The target is a DUF1492 domain-containing protein: MNAKEFLSRGINLERHVRNLTNEIEHYRSLVNNCSVTYSDMPKSTTENYKLEDCTQKIIDLQKELSDAMADLVDVKCAITRAIHKIGNYDYEDLLVKRYVFCETWEKIAEDMNYELRYIHKLHGKALRELKFFS

The starting binder is a nanobody, numbered sequentially along its chain: QLQLVESGGGLVQPGGSLRLSCEASGFTVGKYSMGWYRQAPGKQRELVAFIYGKYVIFYADSVKGRFTISRDNAKNTVYLQMNSLRPEDTAIYYCATGTDMLLILGGEPDYWGKGTPVTVSS

A model of the two together, with the target as the first chain:
């Protein structure tokens, strides 16, 4: 089991949450346009089926989003607890920014006032201080 | 009282498949970290697969693409589907759990099952 691979699950899950949110907004827009467009015209059986399918898709996506957000909170809590055991301010600051706030390496370097190459060196050192599989 | 009961182990030929089951009692599997571990003779116990919630799933590199962990909340059971089995998969397989997600960060499980032996041989 690779510590970096596990920590990256929080980043990947946050991306999944954003994708679900965008999909829900997309289908809501489609439903709203269908409702406005079809209010002036008789609806066919095929059109009613498509609208109902979009509405069911929104419901399914909302459930997926709720589950993903609950898991994301739990992952971030676990990562945060592991990080705070390190006891080094720079290591903890970097790891929280990367794996809890999901900042890019460039943003982290800017926020911490370090060169990007040094941030990557610091990251390697910080990972060795995480107690994984002890 | 918390209990974990494994089943589904046995003897299988290389390339074969087995499905291990871990039935939990005294708690709800969806609210706990659930892991499958294995221990070959003379080796340290190692994490094979882990599940928490719906989206937090992890596999050891040695089993990725061959093993699948899943759960059935209605039966309060966690499964390990083992496909394309190899002789090096021979071990006693243990189900383990804890309230803390730290299992995937190297923490010790709170509770262990008795284990189910799996033998993969020609």
């Amino acid at each position: 089991m690779n510590a970096k691979e596990f920590l990256s699950r929080g980043i990947n899950l946050e991306r999944h949450v954003r994708n679900l949110t965008n999909e829900i907004e997309h289908y809501r827009s489609l439903v709203n346009n269908c409702s406005v467009t079809y209010s002036d015209m008789p609806k066919s059986t095929t059109e009613n089926y498509k609208l109902e399918d979009c509405t069911q898709k929104i419901i399914d996506l909302q459930k997926e989003l709720s589950d993903a957000m609950a898991d994301l909170v739990d992952v971030k809590c676990a990562i945060t607890r592991a990080i705070h055991k390190i006891g080094n301010y720079d290591y903890e600051d970097l790891l929280v920014k990367r794996y809890v706030f999901c900042e890019t390496w460039e943003k982290i370097a800017e926020d911490m006032n370090y060169e990007l190459r040094y941030i990557h060196k610091l990251h390697g050192k910080a990972l060795r201080e995480l107690k994984f599989f002890s | 009282q918390l209990q974990l009961v494994e089943s589904g182990g046995g003897l299988v030929q290389p390339g074969g498949s087995l499905r291990l089951s871990c039935e939990a009692s005294g708690f709800t599997v969806g609210k706990y970290s659930m892991g499958w571990y294995r221990q070959a003779p003379g080796k340290q116990r190692e994490l094979v697969a882990f599940i928490y919630g719906k989206y937090v799933i992890f596999y050891a590199d040695s089993v990725k693409g061959r093993f699948t962990i899943s759960r059935d909340n209605a039966k309060n059971t966690v499964y390990l589907q083992m496909n394309s089995l190899r002789p090096e998969d021979t071990a006693i397989y243990y189900c383990a759990t804890g309230t803390d997600m730290l299992l995937i960060l190297g923490g010790e499980p709170d509770y262990w099952g008795k284990g189910t032996p799996v033998t993969v041989s020609s």

Every structure and binding outcome here is a computer prediction, not a measurement.

## A longer acid at 100

The binder's D100, in CDR3, forms a salt bridge with the target's R81. What happens with D to E at position 100?

The mutation is predicted to be harmless but brings no gain, so the starting design stays. E100 has no steady contact with the target, which suggests that the salt bridge is dispensable.

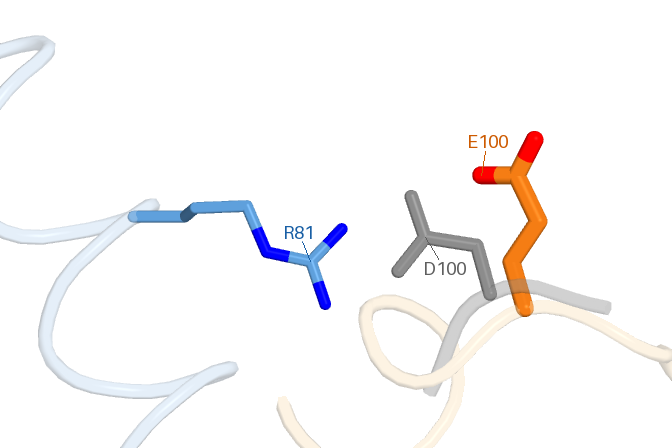
D to E at position 100 beside the target's R81, with the old side chain gray, the new one orange and target residues blue. These views use one predicted model apiece and draw its polar contacts as dashes; a bond that most other predictions lack is treated as absent in the text.

## Smaller side chains at 52 and 57

In CDR2, the binder's Y52 rests against the target's D74 and hydrogen bonds to it, while I57 only grazes the target's R9. How does a variant with Y to N at position 52 and I to V at position 57 fare?

The pair is predicted to be very harmful and is dropped. No reliable binding arrangement emerges. Asparagine may be too short to replace the ring against D74, though neither mutation is tested alone.

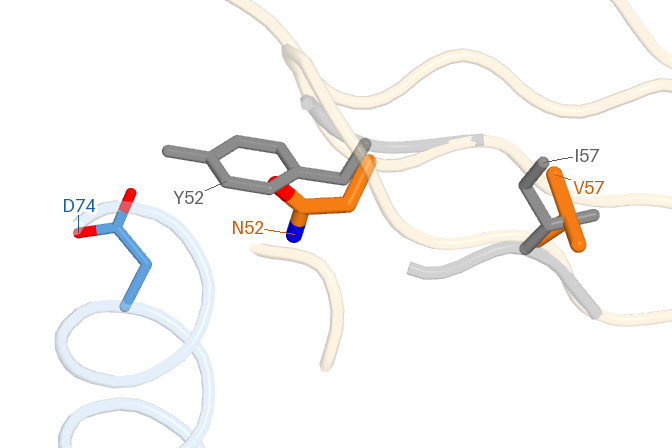
Y to N at position 52 and I to V at position 57, overlaid on the earlier pose near the target's D74.

## Two aspartates and a glycine

The binder's Y52 meets the target's D74, K54 lies against its D67, and Y55 touches its L13, H16, D67, A68 and D71. Both K54 and Y55 also make backbone hydrogen bonds to D71. What follows from Y to D at position 52, K to G at position 54 and Y to D at position 55?

Together they are predicted to be severely harmful, leaving no convincing complex, and none is kept. The likely trouble is that they remove aromatic surface and bring negative charge to an already acidic target helix.

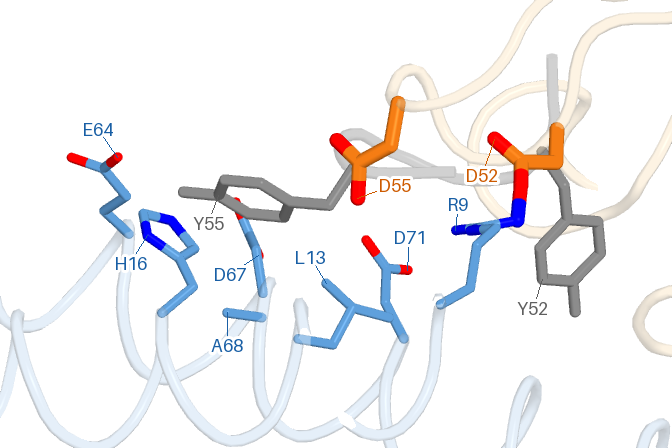
Y to D at positions 52 and 55, with target residues including L13, H16, D67 and D71.

## Lysine, tyrosine and valine

The binder's V56 sits against the target's D71 and V75, F58 touches the target's M1, and L103 has no lasting contact. What about V to K at position 56, F to Y at position 58 and L to V at position 103?

This combination, predicted to be very harmful, is discarded. The binder can no longer be placed with confidence. Burying a lysine beside the nonpolar V75 could be costly, but the other mutations may contribute.

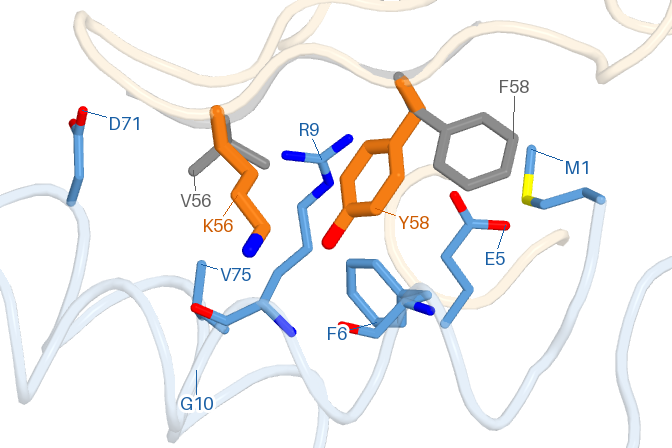
V to K at position 56 and F to Y at position 58, overlaid on the earlier pose near the target's M1, F6, R9, D71 and V75.

## One carbon fewer at 104

The binder's I104 just brushes the target's M1. Does I to V at position 104 matter?

It is predicted to be harmless, with no real advantage, and the starting design remains. V104 settles against M1, but the binder's V56 loses the target's V75, and framework K64 loses its salt bridge to the target's E5. The gain and losses may cancel.

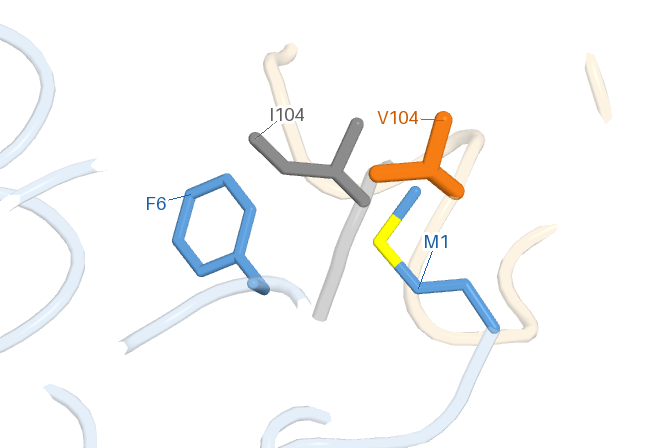
I to V at position 104 near the target's M1 and F6.

## Mutations in two loops

The binder's M101 lies across the target's D74, V75 and A78, while G53 and I104 only skim the target's D71 and M1, respectively. What comes of G to K at position 53, M to H at position 101 and I to V at position 104?

The set is predicted to be highly harmful and is left behind, with no dependable complex to inspect. Since V104 is tolerated alone, suspicion falls on the others. Lysine may crowd the CDR2 turn, and histidine may fit the target helix less well than flexible, nonpolar methionine.

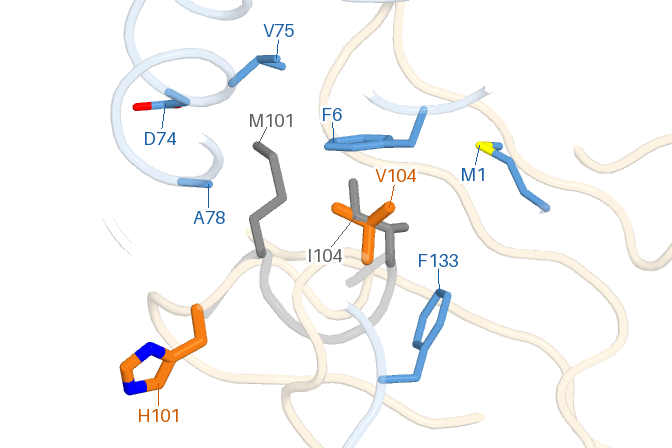
M to H at position 101 and I to V at position 104, with target residues including M1, D74, V75 and A78.

## A nonpolar residue at 100

The binder's D100 still pairs with the target's R81. What does D to I at position 100 do?

This single mutation is predicted to be very harmful, so aspartate stays. The binder's placement becomes uncertain. Losing the salt bridge is an unlikely explanation, because glutamate loses it too. More plausibly, the loop needs a polar or acidic residue here to hold its shape.

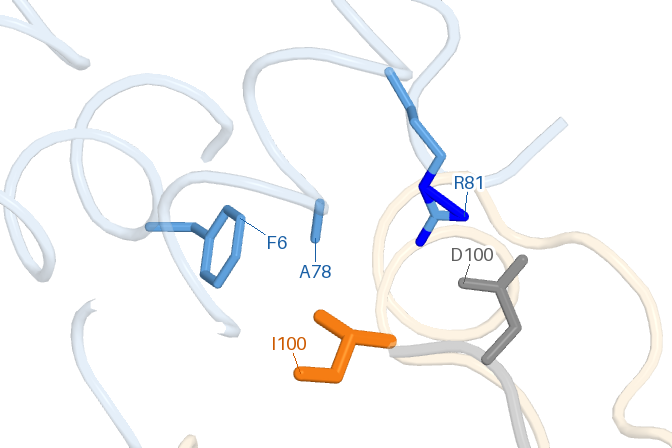
D to I at position 100, overlaid on the earlier pose with the target's F6, A78 and R81.

## A side chain at 106

In CDR3, the binder's G106 scarcely reaches the target's F133. How does G to V at position 106 turn out?

It is predicted to be helpful, and this variant becomes the best design so far. V106 rests on the target's F132, and the binder's L102 gains contact with the target's R81. Valine probably covers aromatic surface that glycine leaves exposed.

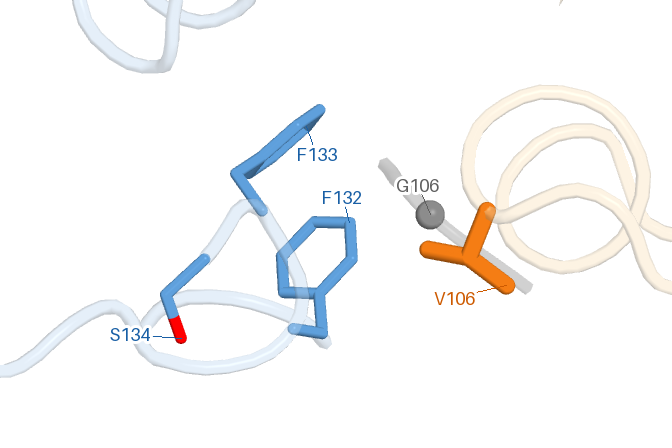
G to V at position 106 beside the target's F132, F133 and S134.

## Arginine at 55

The binder's Y55 nestles among the target's L13, H16, D67 and A68, with a backbone hydrogen bond to D71. What is the effect of Y to R at position 55?

The swap is predicted to be strongly harmful and is not kept. No trustworthy pose appears. Although the nearby acids could complement arginine, this partly nonpolar spot seems to prefer a broad ring.

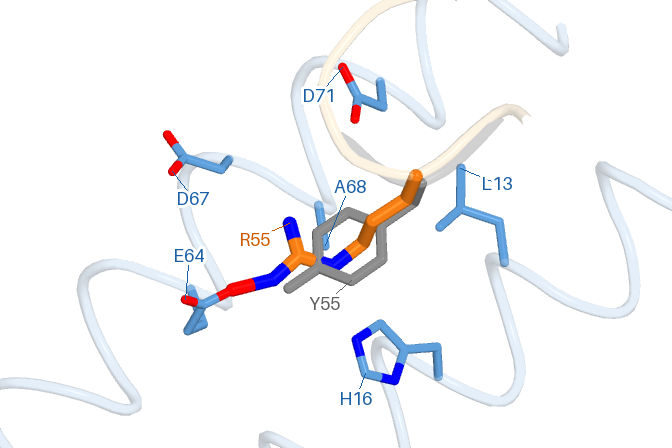
Y to R at position 55 among the target's L13, H16, E64, D67, A68 and D71.

## Glutamate at 58

In the best design so far, F58 touches the target's M1, E5, F6 and R9. How does F to E at position 58 compare?

Glutamate is predicted to be harmful, so F58 stays. E58 keeps M1 and forms a salt bridge with R9, but gives up E5 and F6, and the binder's L102 loses the target's R81. The new charge pair apparently cannot repay the lost packing.

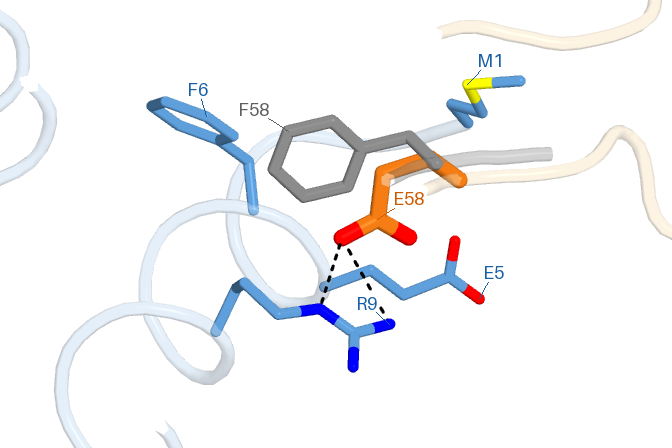
F to E at position 58 with the target's M1, E5, F6 and R9.

## Leucine at 58, valine at 104

The binder's F58 covers that same target patch, while its I104 now has no stable partner. What happens with F to L at position 58 and I to V at position 104?

The pair is predicted to be helpful, and both mutations join V106 in the best design so far. L58 keeps the target's M1, E5, F6 and R9, V104 makes no steady contact, and the binder's framework L47 now reaches M1. Leucine may let the framework sit closer, though its effect is not isolated.

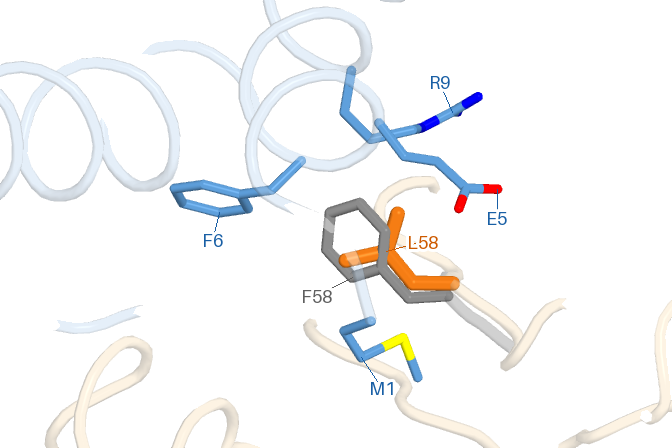
F to L at position 58 with the target's M1, E5, F6 and R9.

## Arginine at 55, methionine at 105

The binder's Y55 now contacts the target's L13, H16, D67, A68 and D71, with backbone hydrogen bonds to R9 and D71. The binder's L105 leans on the target's F6 and F133. What if Y to R at position 55 comes with L to M at position 105?

Predicted to be very harmful, the combination is dropped. M105 keeps leucine's partners. R55 forms salt bridges with the target's E64 and D71 and still touches L13 and A68, but loses H16, D67 and the backbone hydrogen bonds. Given its earlier result alone, arginine is the likelier cause.

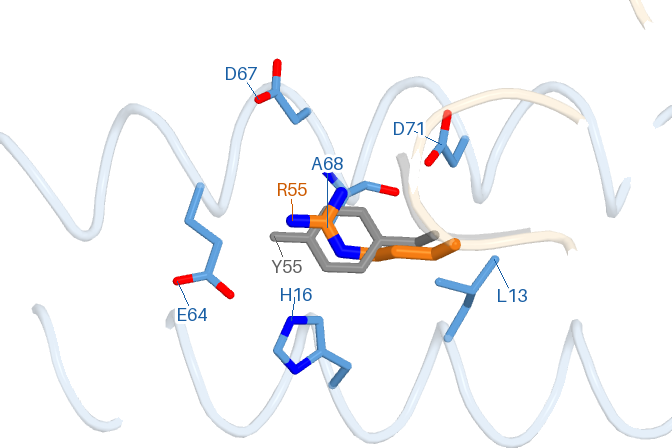
Y to R at position 55 facing the target's L13, H16, E64, D67, A68 and D71.

## Two histidines and an isoleucine

The binder's K54 makes a backbone hydrogen bond to the target's D71, Y55 sits as just described, and L102 spans the target's F6, A78, R81, A82 and F132. Where do K to H at position 54, Y to H at position 55 and L to I at position 102 lead?

They are predicted to be harmful together and are not carried forward. Both histidines touch the target's D67 and hydrogen bond to D71, but H55 misses the target's R9 and H16, and I102 retains only F6 and F132. Reduced coverage at either position could explain the decline.

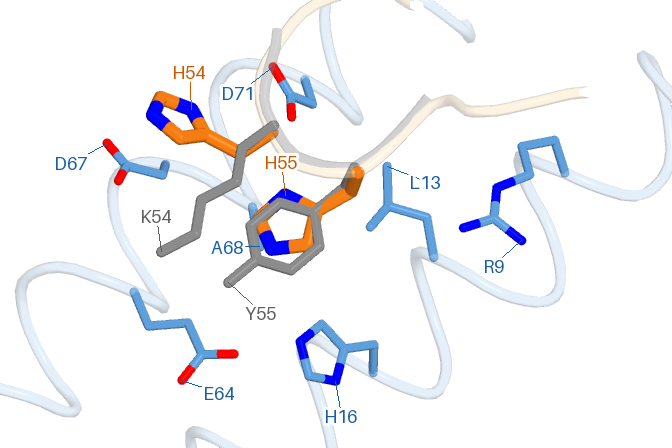
K to H at position 54 and Y to H at position 55, with target residues including R9, L13, H16, D67 and D71.

## Rings at 52, 56 and 106

The binder's Y52 touches and hydrogen bonds to the target's D74, V56 contacts its V75, and V106 its F132. What results from Y to H at position 52, V to F at position 56 and V to F at position 106?

The trio is predicted to be helpful, and all three enter the best design so far. H52 preserves the D74 interactions. F56 reaches the target's F6, R9, L13 and V75, while F106 spreads over its M1, N2, A3, F6, F132 and F133.

Elsewhere, the binder's I57 gains a backbone hydrogen bond to R9, while Y55 loses the target's L13 and L102 loses its A82. The phenylalanines probably fill space that valines cannot, but no mutation can be credited individually.

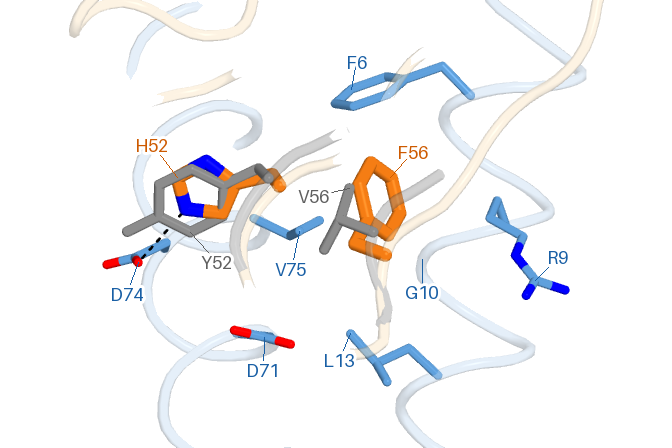
Y to H at position 52 and V to F at position 56, with target residues including F6, R9, L13, D74 and V75.

## Threonine at 53, leucine at 57

The binder's G53 lightly touches the target's D71, and I57 has its backbone hydrogen bond to the target's R9. How do G to T at position 53 and I to L at position 57 fare?

These mutations are predicted to be very harmful and are set aside. The complex has no well-defined arrangement, so contacts offer no explanation. Perhaps the turn needs glycine's flexibility, or the strand favors isoleucine's branching.

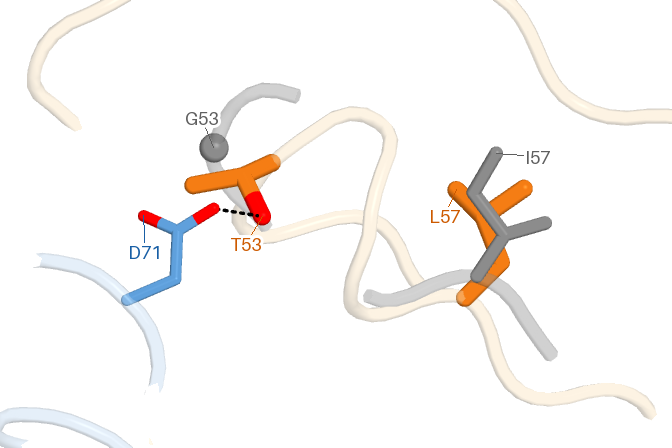
G to T at position 53 and I to L at position 57, with the target's D71.

## Aliphatic residues across CDR2

The binder's H52 hydrogen bonds to the target's D74, K54 has a salt bridge to its D67 and a backbone hydrogen bond to its D71, and F56 contacts its F6, R9, L13 and V75. What about H to A at position 52, K to V at position 54 and F to I at position 56?

The change is predicted to be severely harmful and is rejected. No credible pose remains, plausibly because the acidic target helix loses polar partners just as the nonpolar patch loses a ring.

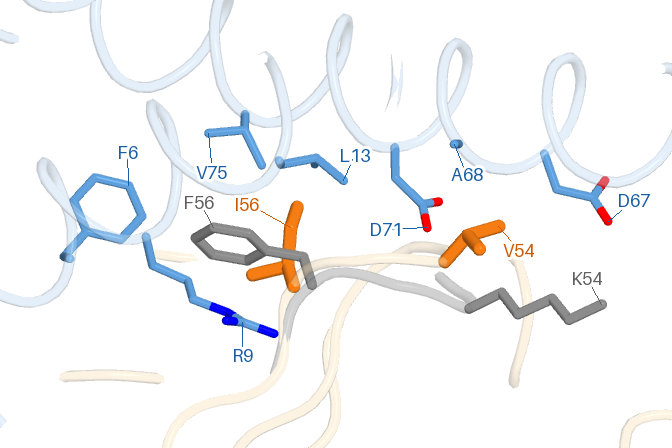
K to V at position 54 and F to I at position 56, overlaid on the earlier pose with target residues including F6, L13, D67 and V75.

## What this target wants

The best design overall carries H52, F56, L58, V104 and F106, and is predicted to be a far better binder than the start: QLQLVESGGGLVQPGGSLRLSCEASGFTVGKYSMGWYRQAPGKQRELVAFIHGKYFILYADSVKGRFTISRDNAKNTVYLQMNSLRPEDTAIYYCATGTDMLLVLFGEPDYWGKGTPVTVSS

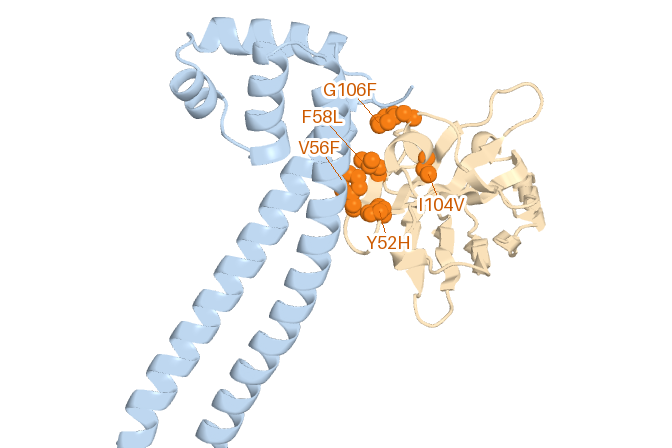
The whole final complex, with the target pale blue, the binder pale orange and side chains that differ from the start as orange spheres.

The predictions favor broad nonpolar coverage around the target's F6. The binder supplies it with phenylalanines at 56 and 106, leucines at 58, 102 and 105, and methionine at 101, reaching from the target's V75 and A78 to its M1, F132 and F133.

Along the target's acidic helix, they favor a hydrogen-bonding ring at binder position 52, histidine or tyrosine, facing D74. They also favor tyrosine at binder position 55, against the target's H16, D67 and A68. The binder's K54 pairs with D67, and CDR2 makes backbone hydrogen bonds to the target's D71 and R9. An acid at binder position 100 looks worth keeping, as do G53 and I57, although those two are only changed alongside other mutations.

The predictions argue against arginine at binder position 55, glutamate at 58 and isoleucine at 100, and less directly against adding acids opposite the acidic helix. On this target, a new salt bridge is not expected to make up for lost packing.